Sequence variants of a minibinder against small ribosomal subunit protein bS6

Target, small ribosomal subunit protein bS6: MFDDIPCAIIPESFKSTIVFREDTSIAVKEKQTKAVTELLASRVEPVRNYELVIIFRPELTKEKVDAGVEHVTKTVKERGGNITSVEPWGKRKLAYPIKHQAEGIYNLIKFTAGSQVTKKLNADLRISEDVLRHLIVKIED

Starting minibinder: GLRAEVMAELHARFSPARLTRYVRRNYGRFRRAMARAFLDVDEIFRSNGARTDDERVRILFPYAFLFMLLKIRRERLAAQ

The predicted pose of the binder on its target:
């Protein structure tokens, strides 16, 4: 019997389907130029919807929290993504203490981006001393 | 508002005991979900000194909480 479970949140794949590379630089005619342009545009990595929750240390100033959020939004935008929303949830109790903290400052950020961006964000947030926990989840459709 | 409603529902449906039991019953599936969310589960266990299955479930609990928080929020937005 299947209970209501988080398995439905599992990102299905990092399907890297980069099999075709092409570069037959042939665009001399106007029609060829258009076709090449359309082909190059179609090679853009798939953009997907993501939700990121970040829990900052409760003693951080508003300035440091804003800087952390800005780092995320800047990283997404610089890499061709787009920010859908930034929702500060404020300081909330943790369901379980993290590093002896009973509270944390929650921020929820929704964005669209390629998987390269989510890998960068995970790496950056993992090493940040200001972040107690973070989670990026892909939203199916 | 919505934030308060999501948190209230989360705490009502997933007491620490219920969520802990849920993570234990679905341990392998949950580890795979974390890996697909780009988390190195084994490093998380190592850096937190988790050696027993009970300790590992306890370390996974905060992540399960966040998965459910996001799920409940999405459900409530869809029901508007």

All structures were computer models, and all effects on binding were predicted from them rather than measured.

1. The first design introduced F14→R into the starting binder and was predicted to weaken binding. Binder F14 lay in a loop and made no consistent contact with the target. The arginine variant could not be placed on the target with confidence, so contacts offered no explanation. The starting sequence remained the running best.

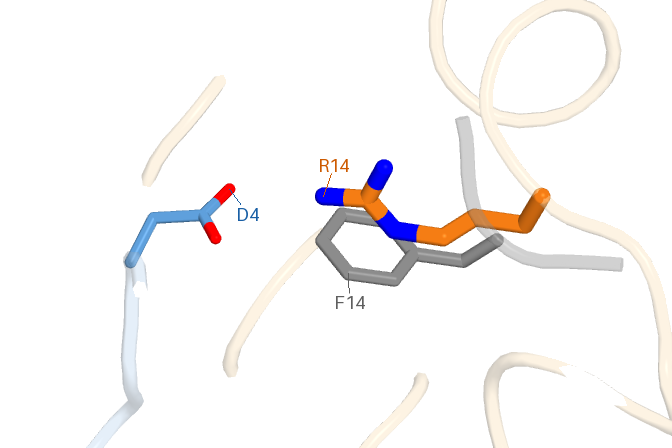
Binder F14→R near target D4, with the variant overlaid on the earlier pose; close-ups show the old side chain in gray, the new one in orange and target residues in blue. Dashes in these pictures mark polar contacts in a single prediction; the discussion ignores those that don't recur across predictions.

2. R3→E and F38→D, made together in the starting binder, were expected to enhance affinity greatly. In helix 1, binder R3 had rested on target W89 and hydrogen-bonded to the backbone of target P88; the glutamate kept only the W89 contact. Binder loop residue F38 had packed against target T118 and K119, whereas the aspartate hydrogen-bonded to target Y50. The binder shifted, bringing its L39 onto target L135 and its L69 onto target L108, which binder R73 left. Added negative charge may have suited a target surface rich in arginine and lysine, but the gain could not be assigned to either mutation alone. Both were carried forward in the new running best.

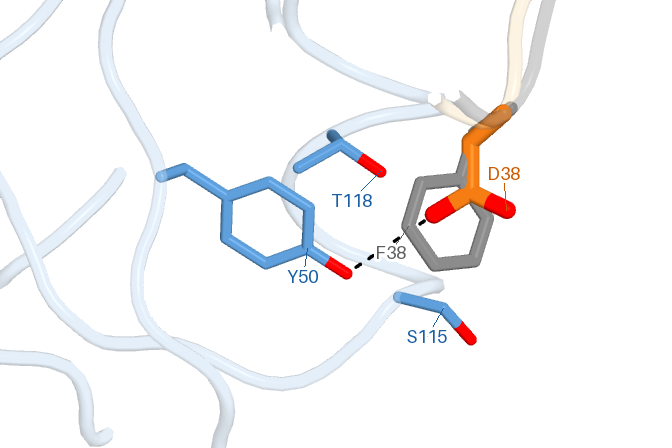
Binder F38→D with target Y50, S115 and T118, the old binder overlaid on the new pose.

3. Adding F61→G in helix 4 gave a design that was far superior by the score. The phenylalanine had lain against target loop residues A95 and Y96, while the glycine only grazed Y96. In the altered pose, binder E3 formed a salt bridge with target R92, and the backbone of binder P16 hydrogen-bonded to target Y96. Binder V6 and M7 left target W89, and M7 replaced binder L69 against target Y106. Removing the bulky ring probably let the target loop settle differently against the binder, allowing polar contacts elsewhere. This design, carrying R3→E, F38→D and F61→G, became the running best.

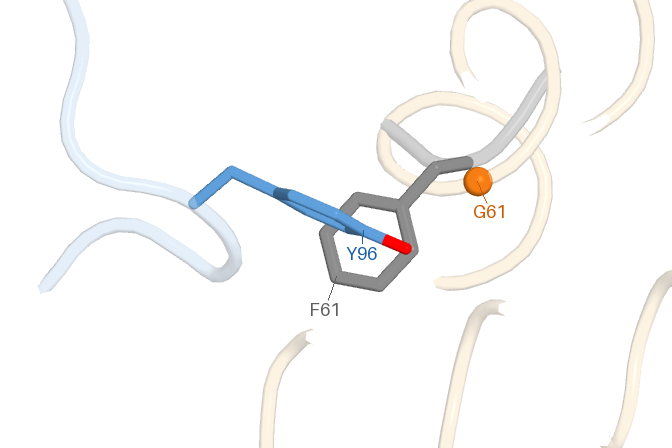
Binder F61→G with target Y96, the old binder overlaid on the new pose.

4. F65→H, also in helix 4, was expected to reduce affinity relative to the running best. Binder F65 had packed against target A95. The histidine kept that contact, reached target Y96 and Y106, and hydrogen-bonded to Y106. However, the binder moved: its V6 and M7 returned to target W89, its E3 lost target R92, and its P16 and T20 lost their backbone hydrogen bonds to target Y96. The local gains apparently did not repay these losses, and the mutation was not kept.

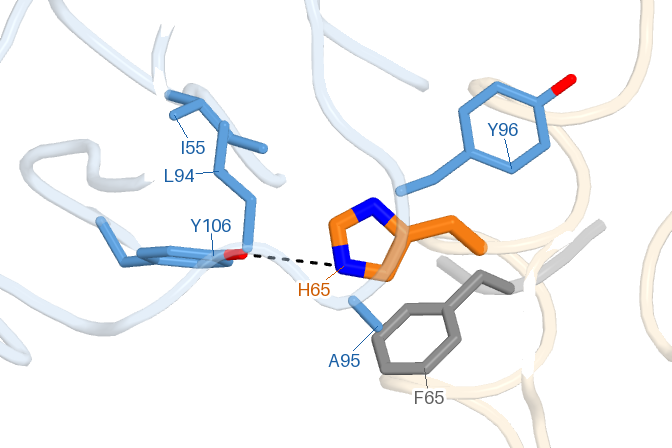
Binder F65→H with target I55, L94, A95, Y96 and Y106.

5. With P62→E in helix 4, predicted binding was essentially unchanged. The proline had contacted target Y96 and R133; the glutamate lay against target Y96 and I98 and formed a salt bridge with R133. Binder N48 gained a hydrogen bond to target R133, and binder R58 gained one to the backbone of target P97. In exchange, the hydrogen bonds from binder Y63 to target R133 and from binder P16 to target Y96 disappeared. The new charge pair seemed to trade one set of interactions for a comparable one, and the running best kept P62.

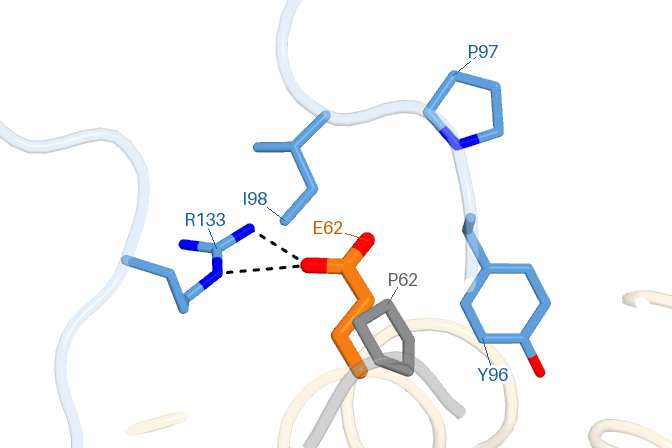
Binder P62→E with target Y96, P97, I98 and R133.

6. The design combining F14→I and R25→L was far inferior by the score. Neither binder position, in a loop and in helix 2 respectively, engaged the target steadily before or after mutation. Elsewhere, binder Y22 gained contact with target I10, and binder R36 paired with target E140. These changes did not explain the decline. Both mutations were discarded.

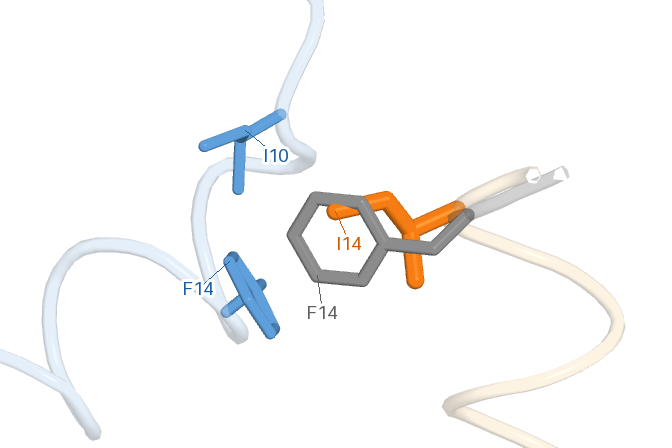
Binder F14→I with target I10 and the target's own F14, the old binder overlaid on the new pose.

7. P16→I together with F65→W was predicted to weaken binding substantially. In helix 2, the isoleucine touched target A95 and Y96 but lacked the backbone hydrogen bond that the proline had made to Y96. The tryptophan, despite its larger ring, only retained the contact with target A95. As the pose changed, binder T20 also lost its backbone hydrogen bond to target Y96, and binder E3 separated from target R92. Extra bulk beside the target loop may have displaced the binder, although the two effects were not separated. The running best stood.

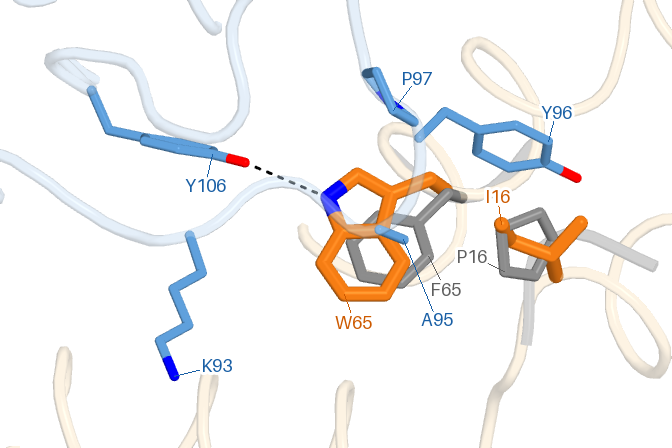
Binder P16→I and F65→W with target K93, A95, Y96, P97 and Y106.

8. L66→E and L70→F, both in helix 4, were expected to reduce affinity sharply. Binder L66 had covered V53, I55, R133 and L135 on the target's strands; the glutamate gave up I55 and R133 and hydrogen-bonded to target Y106. Binder L70 had touched target V53 and V137, and the phenylalanine spread further, onto target E51, L52, L108 and L135. The binder shifted and lost its salt bridge to target R92. Burying a carboxylate on a hydrophobic patch is generally costly, and the larger ring may have added crowding. Neither mutation was retained.

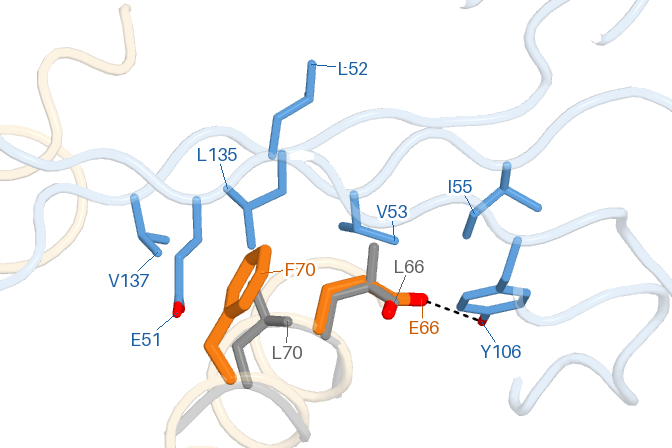
Binder L66→E and L70→F with target E51, L52, V53, I55, Y106, L135 and V137.

9. Pairing R73→S with E75→N in helix 4 produced a design that was inferior by the score. Binder R73 had formed a salt bridge with target E87 and lain against target W89, though close to the like charge of target K110. The short serine only brushed target W89 and L108, and binder position 75 had no stable contact in either form. The backbone hydrogen bond between binder A37 and target K138 also broke. Loss of the arginine's reach and charge was the likelier cause, but was not tested alone. The running best was unchanged.

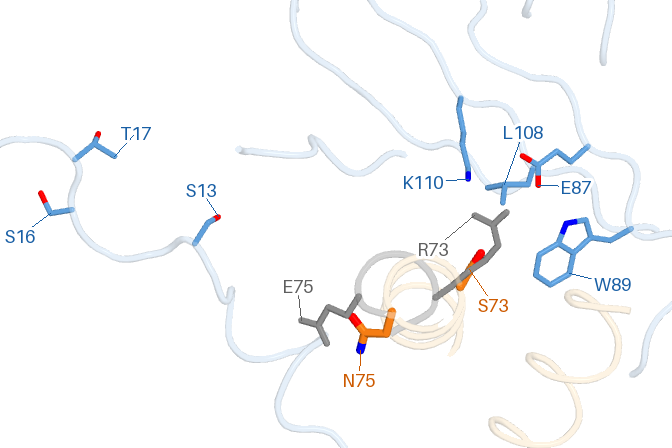
Binder R73→S and E75→N with target residues including E87, W89, L108 and K110.

10. G61→A was predicted to weaken binding markedly. The alanine pressed against target Y96, which the glycine had scarcely reached. In the resulting pose, binder L19 lost target Y96, binder E3 lost target R92, and binder A37 lost its backbone hydrogen bond to target K138. Alanine normally suits a helix better than glycine, so this result, together with design 3, suggested that the favored pose had no room for even a methyl group here. G61 was retained.

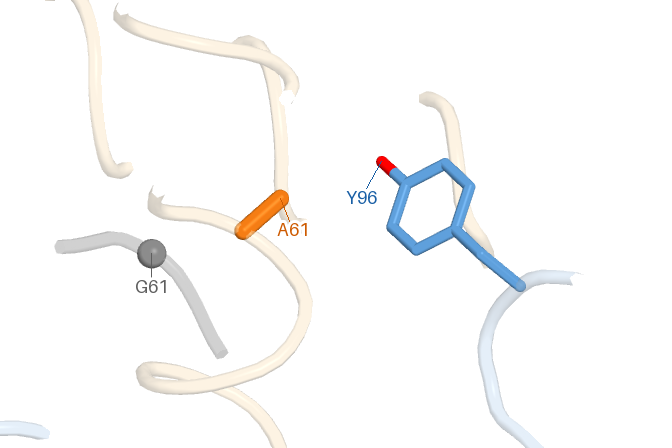
Binder G61→A with target Y96.

11. A design with G61→S and R73→K was far inferior to the running best by the score. The serine, like the alanine, packed against target Y96. The lysine preserved the contacts with target E87 and W89, reached target L108 and added a salt bridge to target E51. Nevertheless, the salt bridges from binder E3 to target R92 and from binder D38 to target K138 were lost. Crowding at binder position 61 would fit design 10, although a cost from the lysine could not be excluded. Both mutations were dropped.

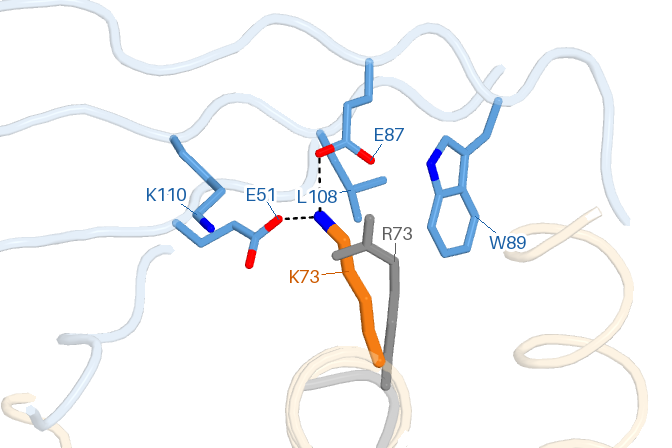
Binder R73→K with target E51, E87, W89, L108 and K110.

12. R25→Y in helix 2 was expected to reduce affinity. Neither side chain held a persistent contact with the target, and although the pose moved, no specific interaction accounted for the result. The running best kept R25.

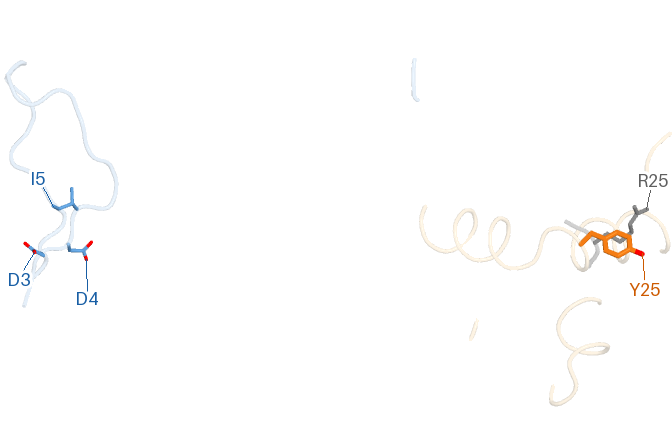
Binder R25→Y with target D3, D4 and I5.

13. E75→V left the expected affinity about the same. Both glutamate and valine lacked a lasting target partner at this helix 4 position, consistent with a site outside the interface. The mutation was not carried forward.

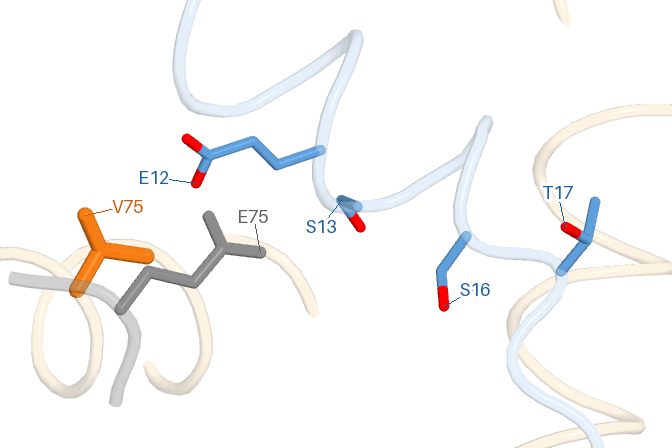
Binder E75→V with target E12, S13, S16 and T17.

14. E3→D combined with E75→M was predicted to weaken binding greatly. The aspartate still touched target W89 and paired with target R92, and the methionine found no steady partner. The binder nonetheless shifted, and its A37 and D38 lost their hold on target K138. Since binder position 75 had tolerated valine, the shorter acid at position 3 may have pulled the binder out of register, though a methionine effect remained possible. The running best was retained.

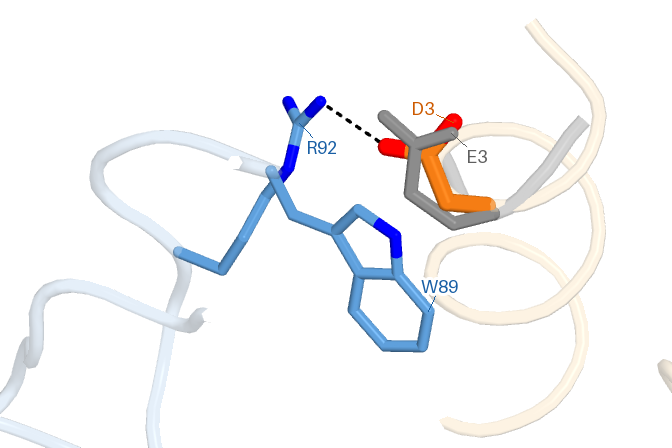
Binder E3→D with target W89 and R92.

15. L70→F and R76→K, in helix 4, gave a design that was far inferior by the score. As in design 8, the phenylalanine extended beyond target V53 and V137 to neighboring strand residues. Binder position 76 made no regular contact with either side chain. Meanwhile, binder E3, T20 and A37 lost polar links to target R92, Y96 and K138, respectively. Both designs containing the ring were thus consistent with it being too large, although neither isolated it. The mutations were not adopted.

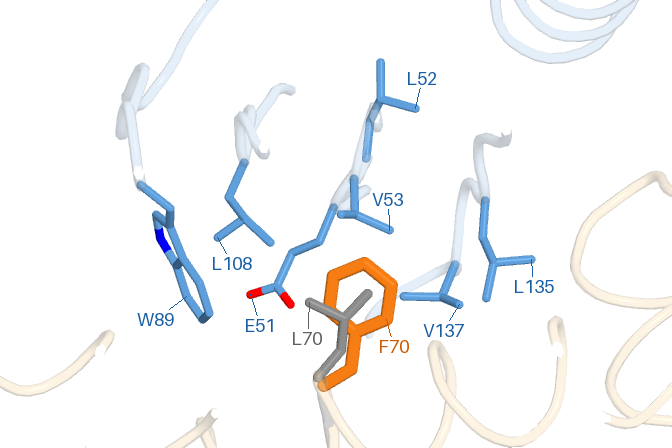
Binder L70→F with target E51, L52, V53, W89, L108, L135 and V137.

16. L19→V with R74→K was expected to reduce affinity considerably. In helix 2, the valine maintained the leucine's contact with target Y96. In helix 4, binder R74 had lain against target E51 and I139 and formed a salt bridge with E51, but the lysine sustained none of this. Binder A37 and D38 also released target K138. Arginine's longer reach and broad guanidinium group may have mattered beyond its charge, though the smaller valine could have contributed. Neither mutation was kept.

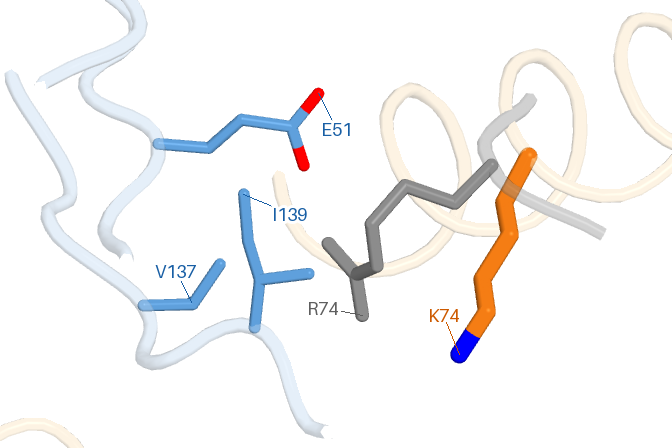
Binder R74→K with target E51, V137 and I139.

Design 3, carrying R3→E, F38→D and F61→G, ranked best overall. Its interface was modelled with confidence, and it was predicted to bind far more strongly than the starting binder.

Final sequence: GLEAEVMAELHARFSPARLTRYVRRNYGRFRRAMARADLDVDEIFRSNGARTDDERVRILGPYAFLFMLLKIRRERLAAQ

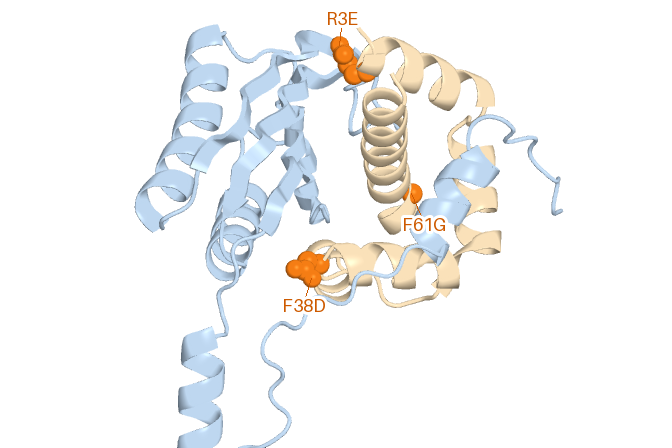
The final complex, with the target in pale blue, the binder in pale orange and the side chains that differ from the start as orange spheres.

Overall, the predictions favored a binder that laid a hydrophobic face of helix 4 across the target's strands. Binder L66, F67 and L70, assisted by loop residue L39, covered target V53, I55, L135 and V137, while binder L69 met target W89. Around the target loop, the preferred arrangement had glycine at binder position 61, binder F65 against target A95, and binder P16, L19, T20 and P62 around target Y96. Polar contacts bordered this core: acidic binder E3 and D38 paired with target R92 and K138, binder arginines R73 and R74 paired with target E87 and E51, and binder Y63 and the A37 backbone hydrogen-bonded to target R133 and K138, respectively.

The predictions disfavored added bulk at binder position 61, histidine at 65, and the tested replacements of binder F14 and R25, the last two for reasons the contacts did not reveal. With less certainty, because the mutations came in pairs, they also argued against a charge at binder position 66, larger side chains at 16, 65 and 70, and shorter ones at 3, 19, 73 and 74. Extra contacts at a mutated residue brought no predicted benefit when the binder shifted and gave up polar links to target R92, Y96 or K138.